Notebook: nanobody mutations against a Chloroflexota cupin protein

The target is the (S)-ureidoglycine aminohydrolase cupin domain-containing protein from Chloroflexota.

Target sequence: MNASRQNITSTTVSETNLDPWPIGKENILSGDAEAYGTVLWQSKDKLLCNGVWSCTAGKFNWEYTWNETFYLTQGKMTISVNNAESTEYNAGDLVFIPNGTSTTWTIIEPVRKVFHLESETPLEF

Starting nanobody, numbered sequentially along the chain: DVQLVESGGGLVQPGGSLRLSCAASESISSIYFMAWYRQGPGEQRELVAVISKQGAPGYADSVKGRFTISRDNAKNMVYLLMSNLRPEDTAVYYCNRRASEPWGQGTQVTVSS

Predicted complex (target, then binder):
Amino acid sequence: MNASRQNITSTTVSETNLDPWPIGKENILSGDAEAYGTVLWQSKDKLLCNGVWSCTAGKFNWEYTWNETFYLTQGKMTISVNNAESTEYNAGDLVFIPNGTSTTWTIIEPVRKVFHLESETPLEF
Amino acid sequence: DVQLVESGGGLVQPGGSLRLSCAASESISSIYFMAWYRQGPGEQRELVAVISKQGAPGYADSVKGRFTISRDNAKNMVYLLMSNLRPEDTAVYYCNRRASEPWGQGTQVTVSS
Repeated sequence: MNASRQNITSTTVSETNLDPWPIGKENILSGDAEAYGTVLWQSKDKLLCNGVWSCTAGKFNWEYTWNETFYLTQGKMTISVNNAESTEYNAGDLVFIPNGTSTTWTIIEPVRKVFHLESETPLEF
Repeated sequence: DVQLVESGGGLVQPGGSLRLSCAASESISSIYFMAWYRQGPGEQRELVAVISKQGAPGYADSVKGRFTISRDNAKNMVYLLMSNLRPEDTAVYYCNRRASEPWGQGTQVTVSS
């Protein structure tokens, strides 16, 4: 008899070690925008993942090819859609960005977020 | 199912240089991040450098300015150019997609005066 093992995966978000998660130079608009991240868990089909991400001050574009839910635990930033009016987000904010959204991020104070991604195609991080 | 074979390690004096190579058995063009890790004696494996499929590099603080990661998607190769090597860079170096099982055999780098 072989029982499947189920493992709870967890991390303390404020203390999670993050590895470089470089943003492509073609997307950087100003500042250094040094991003770091880690995947806590990913589904077997790689369509779902979650983890922690951080970024230093800077401005960059991001074209979404997945759905993202994130919770901002630290910092201050803005997001504009299609170069329109920016919306400010602060620690404590829960944000959903749908697949297909063209965004510009401005990191005002270094941020840390918990994220969950949902994709129609495998996420090969 | 991508097999990765590391090579290019060796014995070098402090201040020296080495270029490590990672040959992949199949296309890496769709793999978003390729990375080099290292593991010293009795230590945990640590990320050294990472490169996105578009060529954006990232580095651990301990190697910034000394190491350069690059990737050739057409040849299914990832490289690590190591300069100004120090004794603390002594480790087995591994190529992988971000911390993914399985790991290859790695290539030994020994920096000794």

Every structure and every binding effect below was computed from structure-based models; none was measured in a laboratory.

1. The first mutant carried A56S, a small change in CDR2. Predicted binding was about the same, so the starting design remained the current lead. A56 had packed against the target's P22. S56 instead used its side chain to hydrogen-bond the backbone of the target's I23 and K25, while L47, in the binder's framework, lost its packing on P20. The new polar contacts may have been offset by the lost packing.

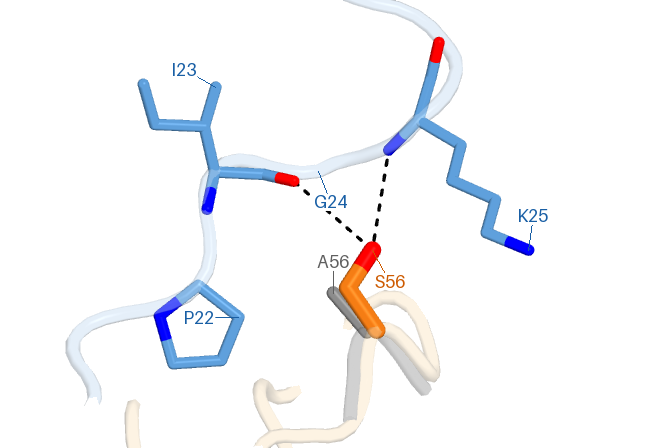
Close-up of A56S, with the old side chain in gray, the new one in orange and the target's P22, I23, G24 and K25 in blue. Only one of the repeated predictions is pictured each time, with dashes for its possible hydrogen bonds; the text counts only contacts that most of the models share.

2. I31V trimmed a CDR1 side chain by one carbon. Predicted binding was again unchanged, and the current lead stayed as it was. I31 had only grazed the target's E124, whereas V31 packed against it, and the neighboring Y32 gained packing on the target's W66. Those modest gains did not translate into a predicted benefit, and the contacts do not say why.

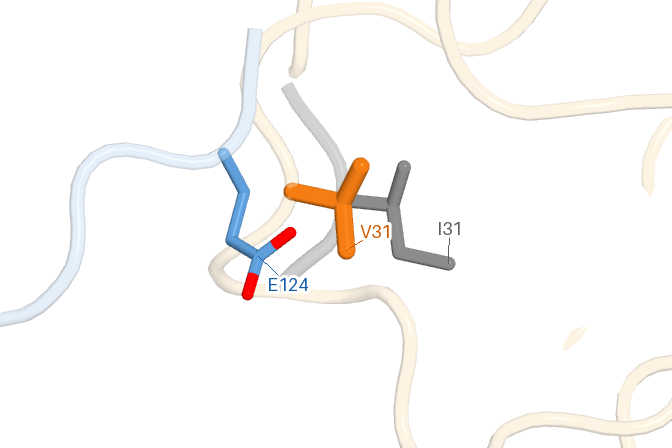
Close-up of I31V beside the target's E124.

3. Y32E replaced an aromatic CDR1 residue with an acidic one. Predicted binding was weaker, and the mutation was dropped. Y32 had packed its ring on the target's F125, while its backbone hydrogen-bonded the backbone of E124. The model could not place E32 reliably. A likely reason for the loss is that glutamate has no ring to offer F125 and brings a negative charge close to the target's own E124.

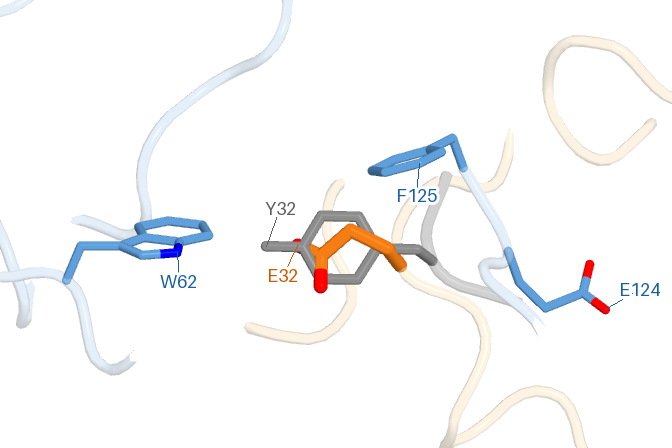
Close-up of Y32E with the target's W62, E124 and F125.

4. Y32Q tested a neutral, polar side chain at the same position. Predicted binding was far weaker, and Y32 was kept. The contacts at stake were the same: ring packing on the target's F125 and a backbone pairing with E124. Q32 had no dependable placement. Since glutamine carries no charge, repulsion cannot be the whole story at this position; losing the aromatic ring is the explanation that fits both mutants.

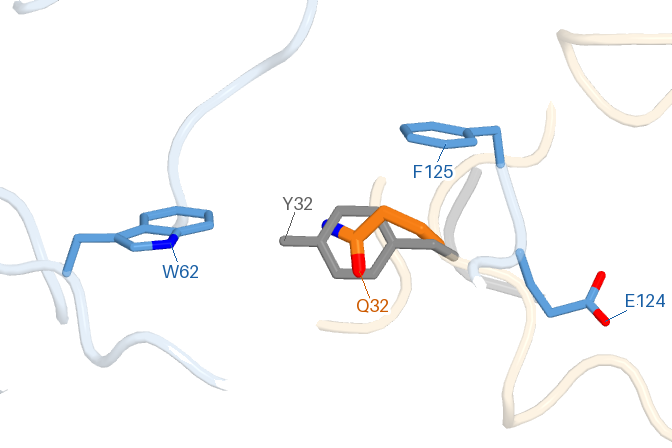
Close-up of Y32Q with the target's W62, E124 and F125.

5. F33L exchanged one hydrophobic CDR1 side chain for another. The result was far weaker predicted binding, so the current lead did not change. F33 had packed on three target residues, W21, P22 and F125, and the model gave no trustworthy position for L33. Leucine is greasy but not aromatic, which suggests that this spot, lined by W21 and F125, needs a ring and not just hydrophobicity.

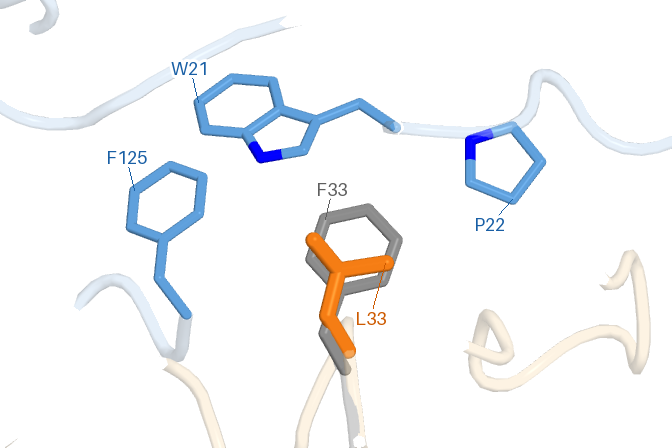
Close-up of F33L with the target's W21, P22 and F125.

6. R98E reversed the charge of a CDR3 residue. Predicted binding was far weaker, and R98 stayed. Its side chain had hydrogen-bonded the backbone of the target's P20 and G37 and packed on W21 and F125. No confident placement was found for E98. Glutamate is shorter as well as oppositely charged, so it probably could not replace that set of contacts.

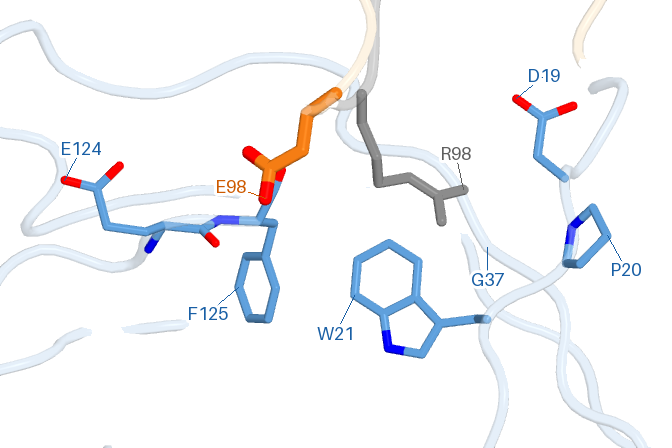
Close-up of R98E, laid onto the earlier design's pose, with the target's D19, P20, W21, G37, E124 and F125.

7. F33S put a tiny polar residue where the CDR1 phenylalanine had been. Predicted binding was far weaker, and the mutant was set aside. The packing in question was again that of F33 on the target's W21, P22 and F125, and S33 could not be positioned with confidence. Serine has neither the bulk nor the ring to fill this place, an inference in keeping with the result for F33L.

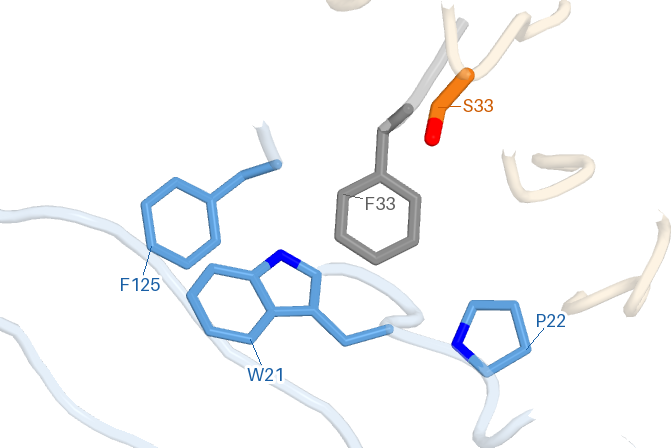
Close-up of F33S with the target's W21, P22 and F125.

8. V50Y introduced a large aromatic side chain in CDR2. Predicted binding came out far weaker, leaving the current lead in place. V50 had packed neatly on the target's P20 and P22; Y50 had no reliable pose. The likeliest reason is size: a compact valine suits the space beside these two prolines, and a tyrosine may be too big for it.

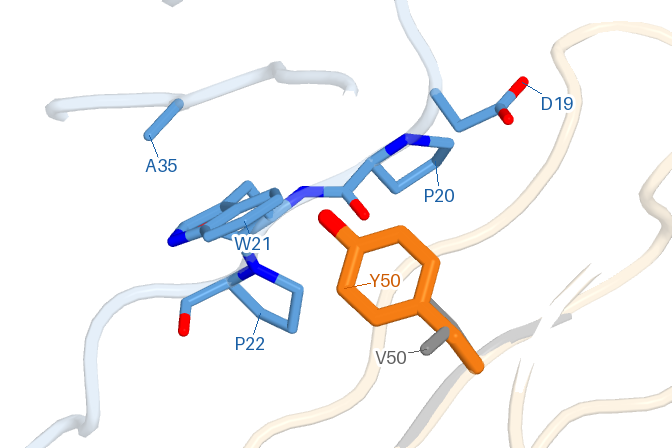
Close-up of V50Y, laid onto the earlier design's pose, with the target's D19, P20, W21, P22 and A35.

9. S30L swapped a small polar CDR1 residue for a larger hydrophobic one. Predicted binding was weaker, so S30 was retained. S30 had made only slight contact with the target's E124, and L30 settled into no lasting contact with the target at all. The added hydrophobic surface thus seems to have found no partner.

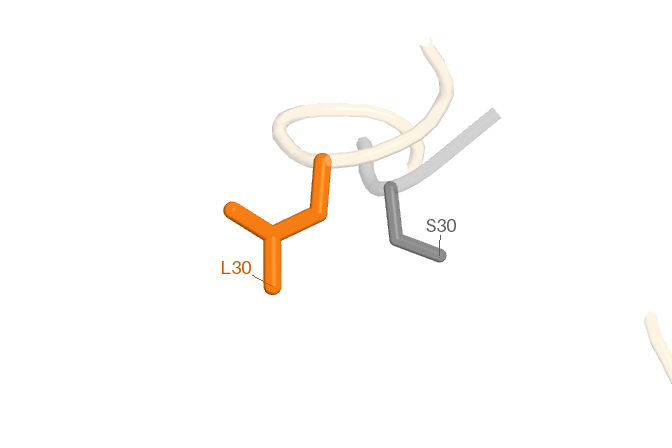
Close-up of S30L, where no target residue lies close enough to be drawn.

10. I31V + Y32M + S100G combined two CDR1 mutations with one in CDR3. Predicted binding was weaker, and none of the three was carried forward. I31 had brushed the target's E124, Y32 had packed on F125 and paired its backbone with E124, and S100 had no steady contact. None of the new residues was placed reliably. Losing the Y32 ring is a plausible contributor, but the combination cannot show which mutation was responsible.

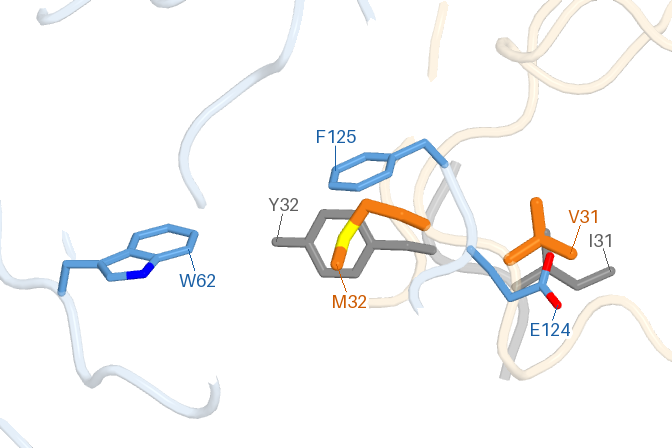
Close-up of Y32M and I31V with the target's W62, E124 and F125.

11. R97L removed a positive charge from CDR3. The mutant had weaker predicted binding, and R97 stayed in the current lead. R97 had formed a salt bridge with the target's E124, although it also sat near the like-charged K46. L97 had no confident pose. Leucine cannot form a salt bridge, so the lost attraction to E124 probably outweighed any relief from K46.

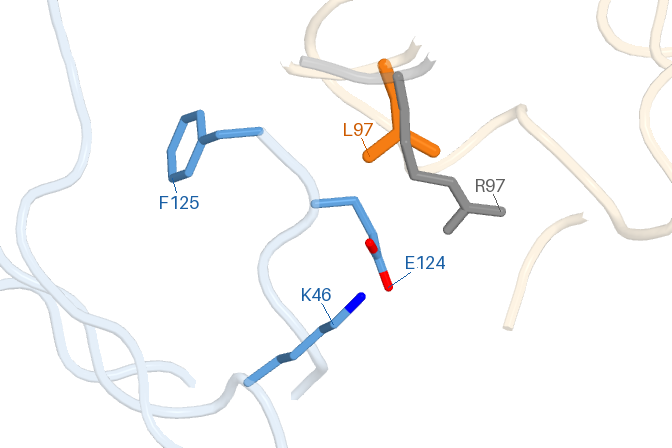
Close-up of R97L with the target's K46, E124 and F125.

12. V50W + P57A + G58F altered three CDR2 positions together. Predicted binding was far weaker, and all three were discarded. V50 had packed on the target's P20 and P22, while P57 and G58 had touched that proline patch only lightly. The model placed none of the replacements with confidence. Crowding by the two big aromatic side chains is a reasonable suspicion, though their separate effects, and that of P57A, remain unknown.

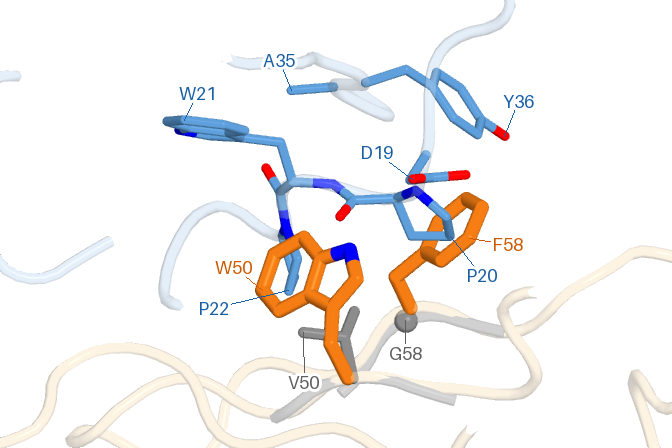
Close-up of V50W and G58F, laid onto the earlier design's pose, with the target's D19, P20, W21, P22, A35 and Y36.

13. Y32R + F33Q + G58M changed two adjacent CDR1 residues and one in CDR2. Predicted binding was far weaker, and the current lead was kept. The mutant gave up both aromatic rings, Y32 on the target's F125 and F33 on W21, P22 and F125, and no new side chain had a dependable pose. Loss of the rings may well account for much of the drop, but G58M was not tested separately.

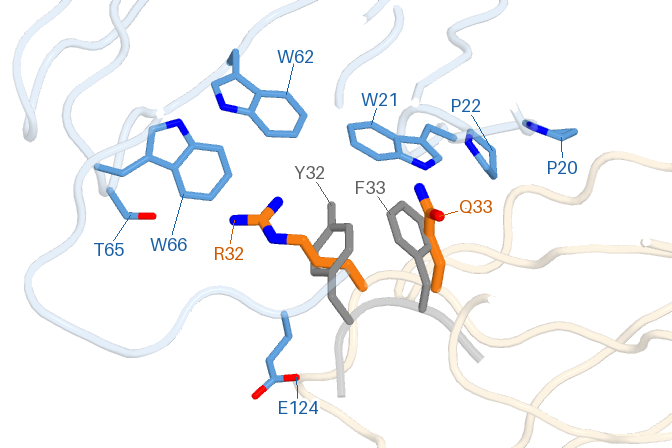
Close-up of F33Q and Y32R with the target's P20, W21, P22, W62, T65, W66 and E124.

14. S30G + I31V + S52T made three small changes, two in CDR1 and one in CDR2. Predicted binding was stronger, and this mutant became the current lead, carrying G30, V31 and T52 forward. S52 had lacked steady contact, but T52 packed on the target's P22. V31 lightly touched E124 and F125, G30 still grazed E124, and A56 lost its packing on P22. The extra methyl of threonine may have helped at P22. I31V alone had made no difference, but S30G and S52T were never separated.

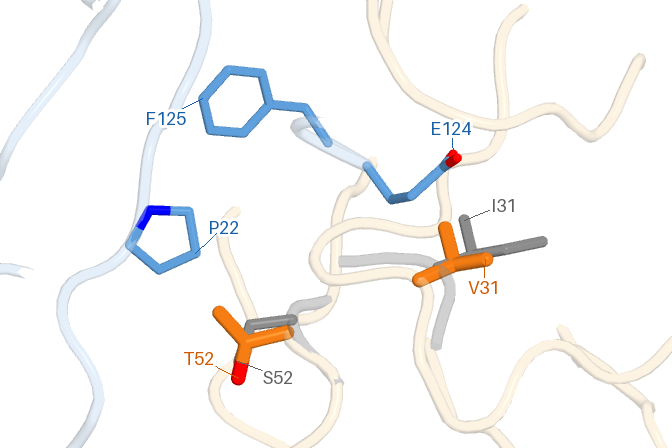
Close-up of I31V and S52T with the target's P22, E124 and F125.

15. G30Y + V50F + P57L, built on the new lead, enlarged one CDR1 and two CDR2 side chains. Predicted binding was far weaker, so G30, V50 and P57 were kept. G30 had only skimmed the target's E124, V50 had packed on P20 and P22, and P57 had lightly met P22. None of the larger residues could be placed reliably. Excess bulk is a fair guess, with the blame impossible to divide.

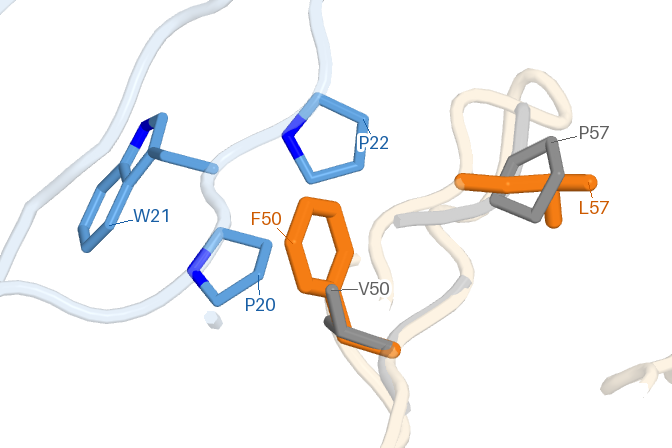
Close-up of V50F and P57L, laid onto the earlier design's pose, with the target's P20, W21 and P22.

16. F33M + R97L + R98F replaced one CDR1 residue and two CDR3 arginines. Predicted binding was far weaker, and the current lead stood. At risk were F33's packing on the target's W21, P22 and F125, R97's salt bridge with E124, and R98's contacts, which included side-chain hydrogen bonds to the backbone of D19, P20 and G37. No replacement had a confident pose. With so much lost at once, the result does not show whether F98 itself was harmful.

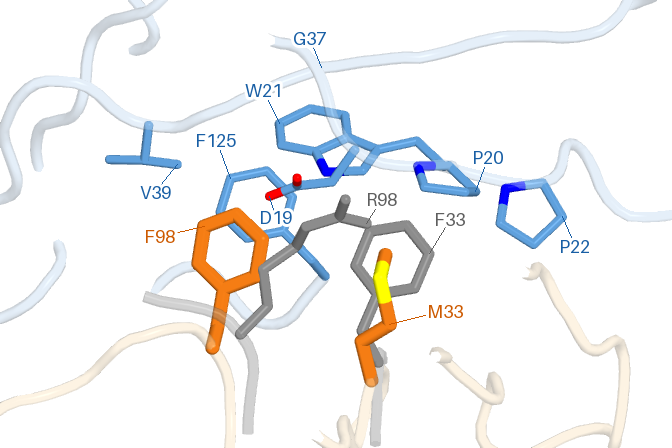
Close-up of R98F and F33M with the target's D19, P20, W21, P22, G37, V39 and F125.

17. A56V returned to CDR2 with a bulkier hydrophobic residue. Predicted binding was weaker, and A56 was retained. In the current lead, A56 only lightly touched the target's P22, I23, G24 and K25. V56 packed more firmly on P22, G24 and K25, so the contacts alone do not explain the decline. They do show that more packing is not automatically better.

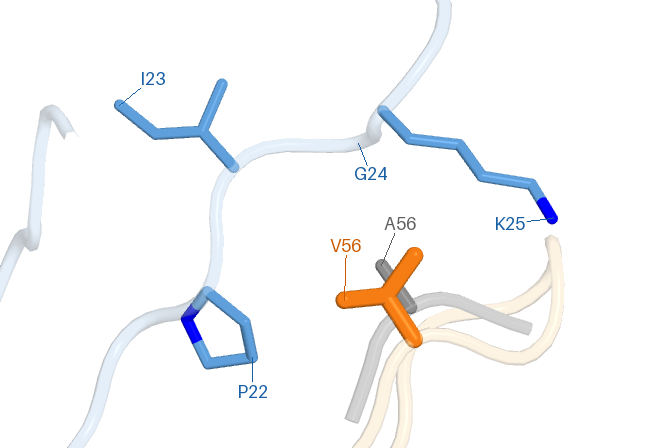
Close-up of A56V with the target's P22, I23, G24 and K25.

18. A56S was tried again, now alongside G30, V31 and T52. This time predicted binding was stronger, and S56 joined the current lead. In place of A56's light touches, S56 packed on the target's G24 and its side chain hydrogen-bonded the backbone of K25. A small polar residue appears to suit this stretch of exposed backbone. The same mutation had been neutral in the starting design, so its value seems to depend on its surroundings.

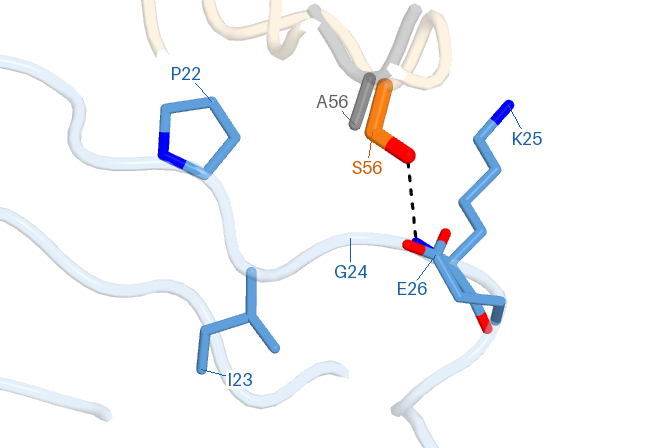
Close-up of A56S in the later design, with the target's P22, I23, G24, K25 and E26.

19. R98I replaced the CDR3 arginine with an uncharged, branched hydrophobic residue. Predicted binding was stronger, and I98 entered the current lead. R98 had hydrogen-bonded the backbone of the target's D19, P20 and G37 and packed on W21 and F125; I98 kept only the packing on W21. The shorter list of contacts does not explain the gain. One possibility is that a hydrophobic side chain simply suits the neighborhood of W21 better than a charged one.

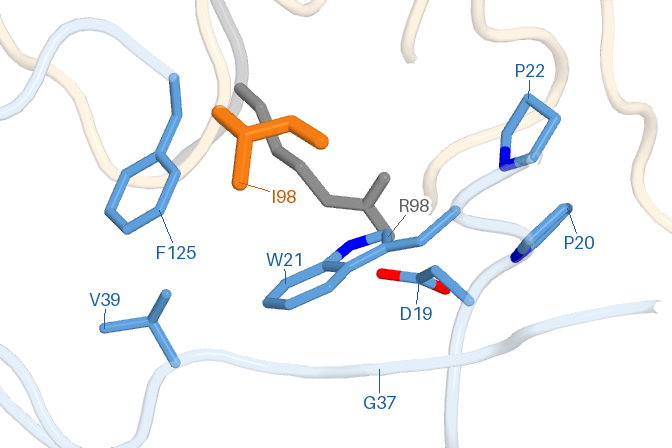
Close-up of R98I with the target's D19, P20, W21, P22, G37, V39 and F125.

The last lead was the best design overall, with predicted binding far stronger than that of the starting nanobody. It carries S30G + I31V + S52T + A56S + R98I.

Final nanobody: DVQLVESGGGLVQPGGSLRLSCAASESISGVYFMAWYRQGPGEQRELVAVITKQGSPGYADSVKGRFTISRDNAKNMVYLLMSNLRPEDTAVYYCNRIASEPWGQGTQVTVSS

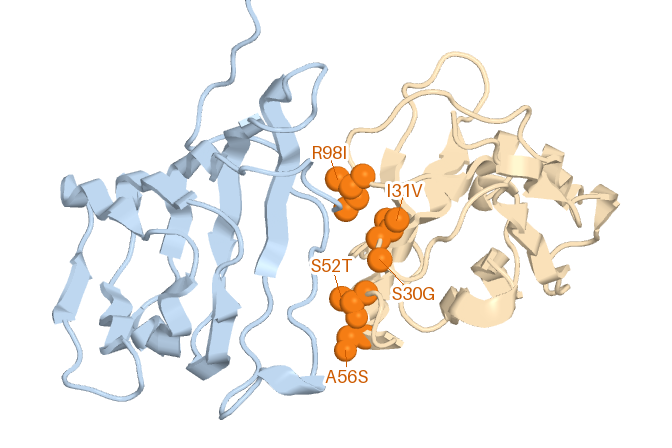
The whole final complex, with the target in pale blue, the binder in pale orange and the side chains that differ from the start shown as orange spheres.

What this target wants from a binder, as far as the predictions go, is a mainly hydrophobic surface with a few well-placed polar contacts. CDR1 supplies the aromatic part. Y32 packs on the target's W62 and F125, and F33 packs on W21 and P22. The predictions favor keeping both rings: each single replacement tried at either position weakened predicted binding, and the combinations that changed them did too.

In CDR2, the predictions favor a compact hydrophobic residue at position 50, against the target's P20 and P22. Tyrosine failed there alone, and tryptophan and phenylalanine failed in company. T52 adds packing on P22, though its own contribution was never isolated. Position 56 favors a small side chain able to hydrogen-bond, as S56 does with the backbone of K25; valine was worse despite more packing, and serine helped only in the later design.

In CDR3, a positive charge at position 97 is favored for its salt bridge with the target's E124, even with K46 nearby. Position 98 favors isoleucine over arginine, while glutamate was far worse and phenylalanine was tested only among other mutations. At the edge of CDR1, position 30 is best kept small: leucine was unfavorable, and tyrosine appeared only in a failed combination. Above all, the predictions advise against giving up the CDR1 rings, crowding the proline patch, or judging a mutation by its number of contacts alone.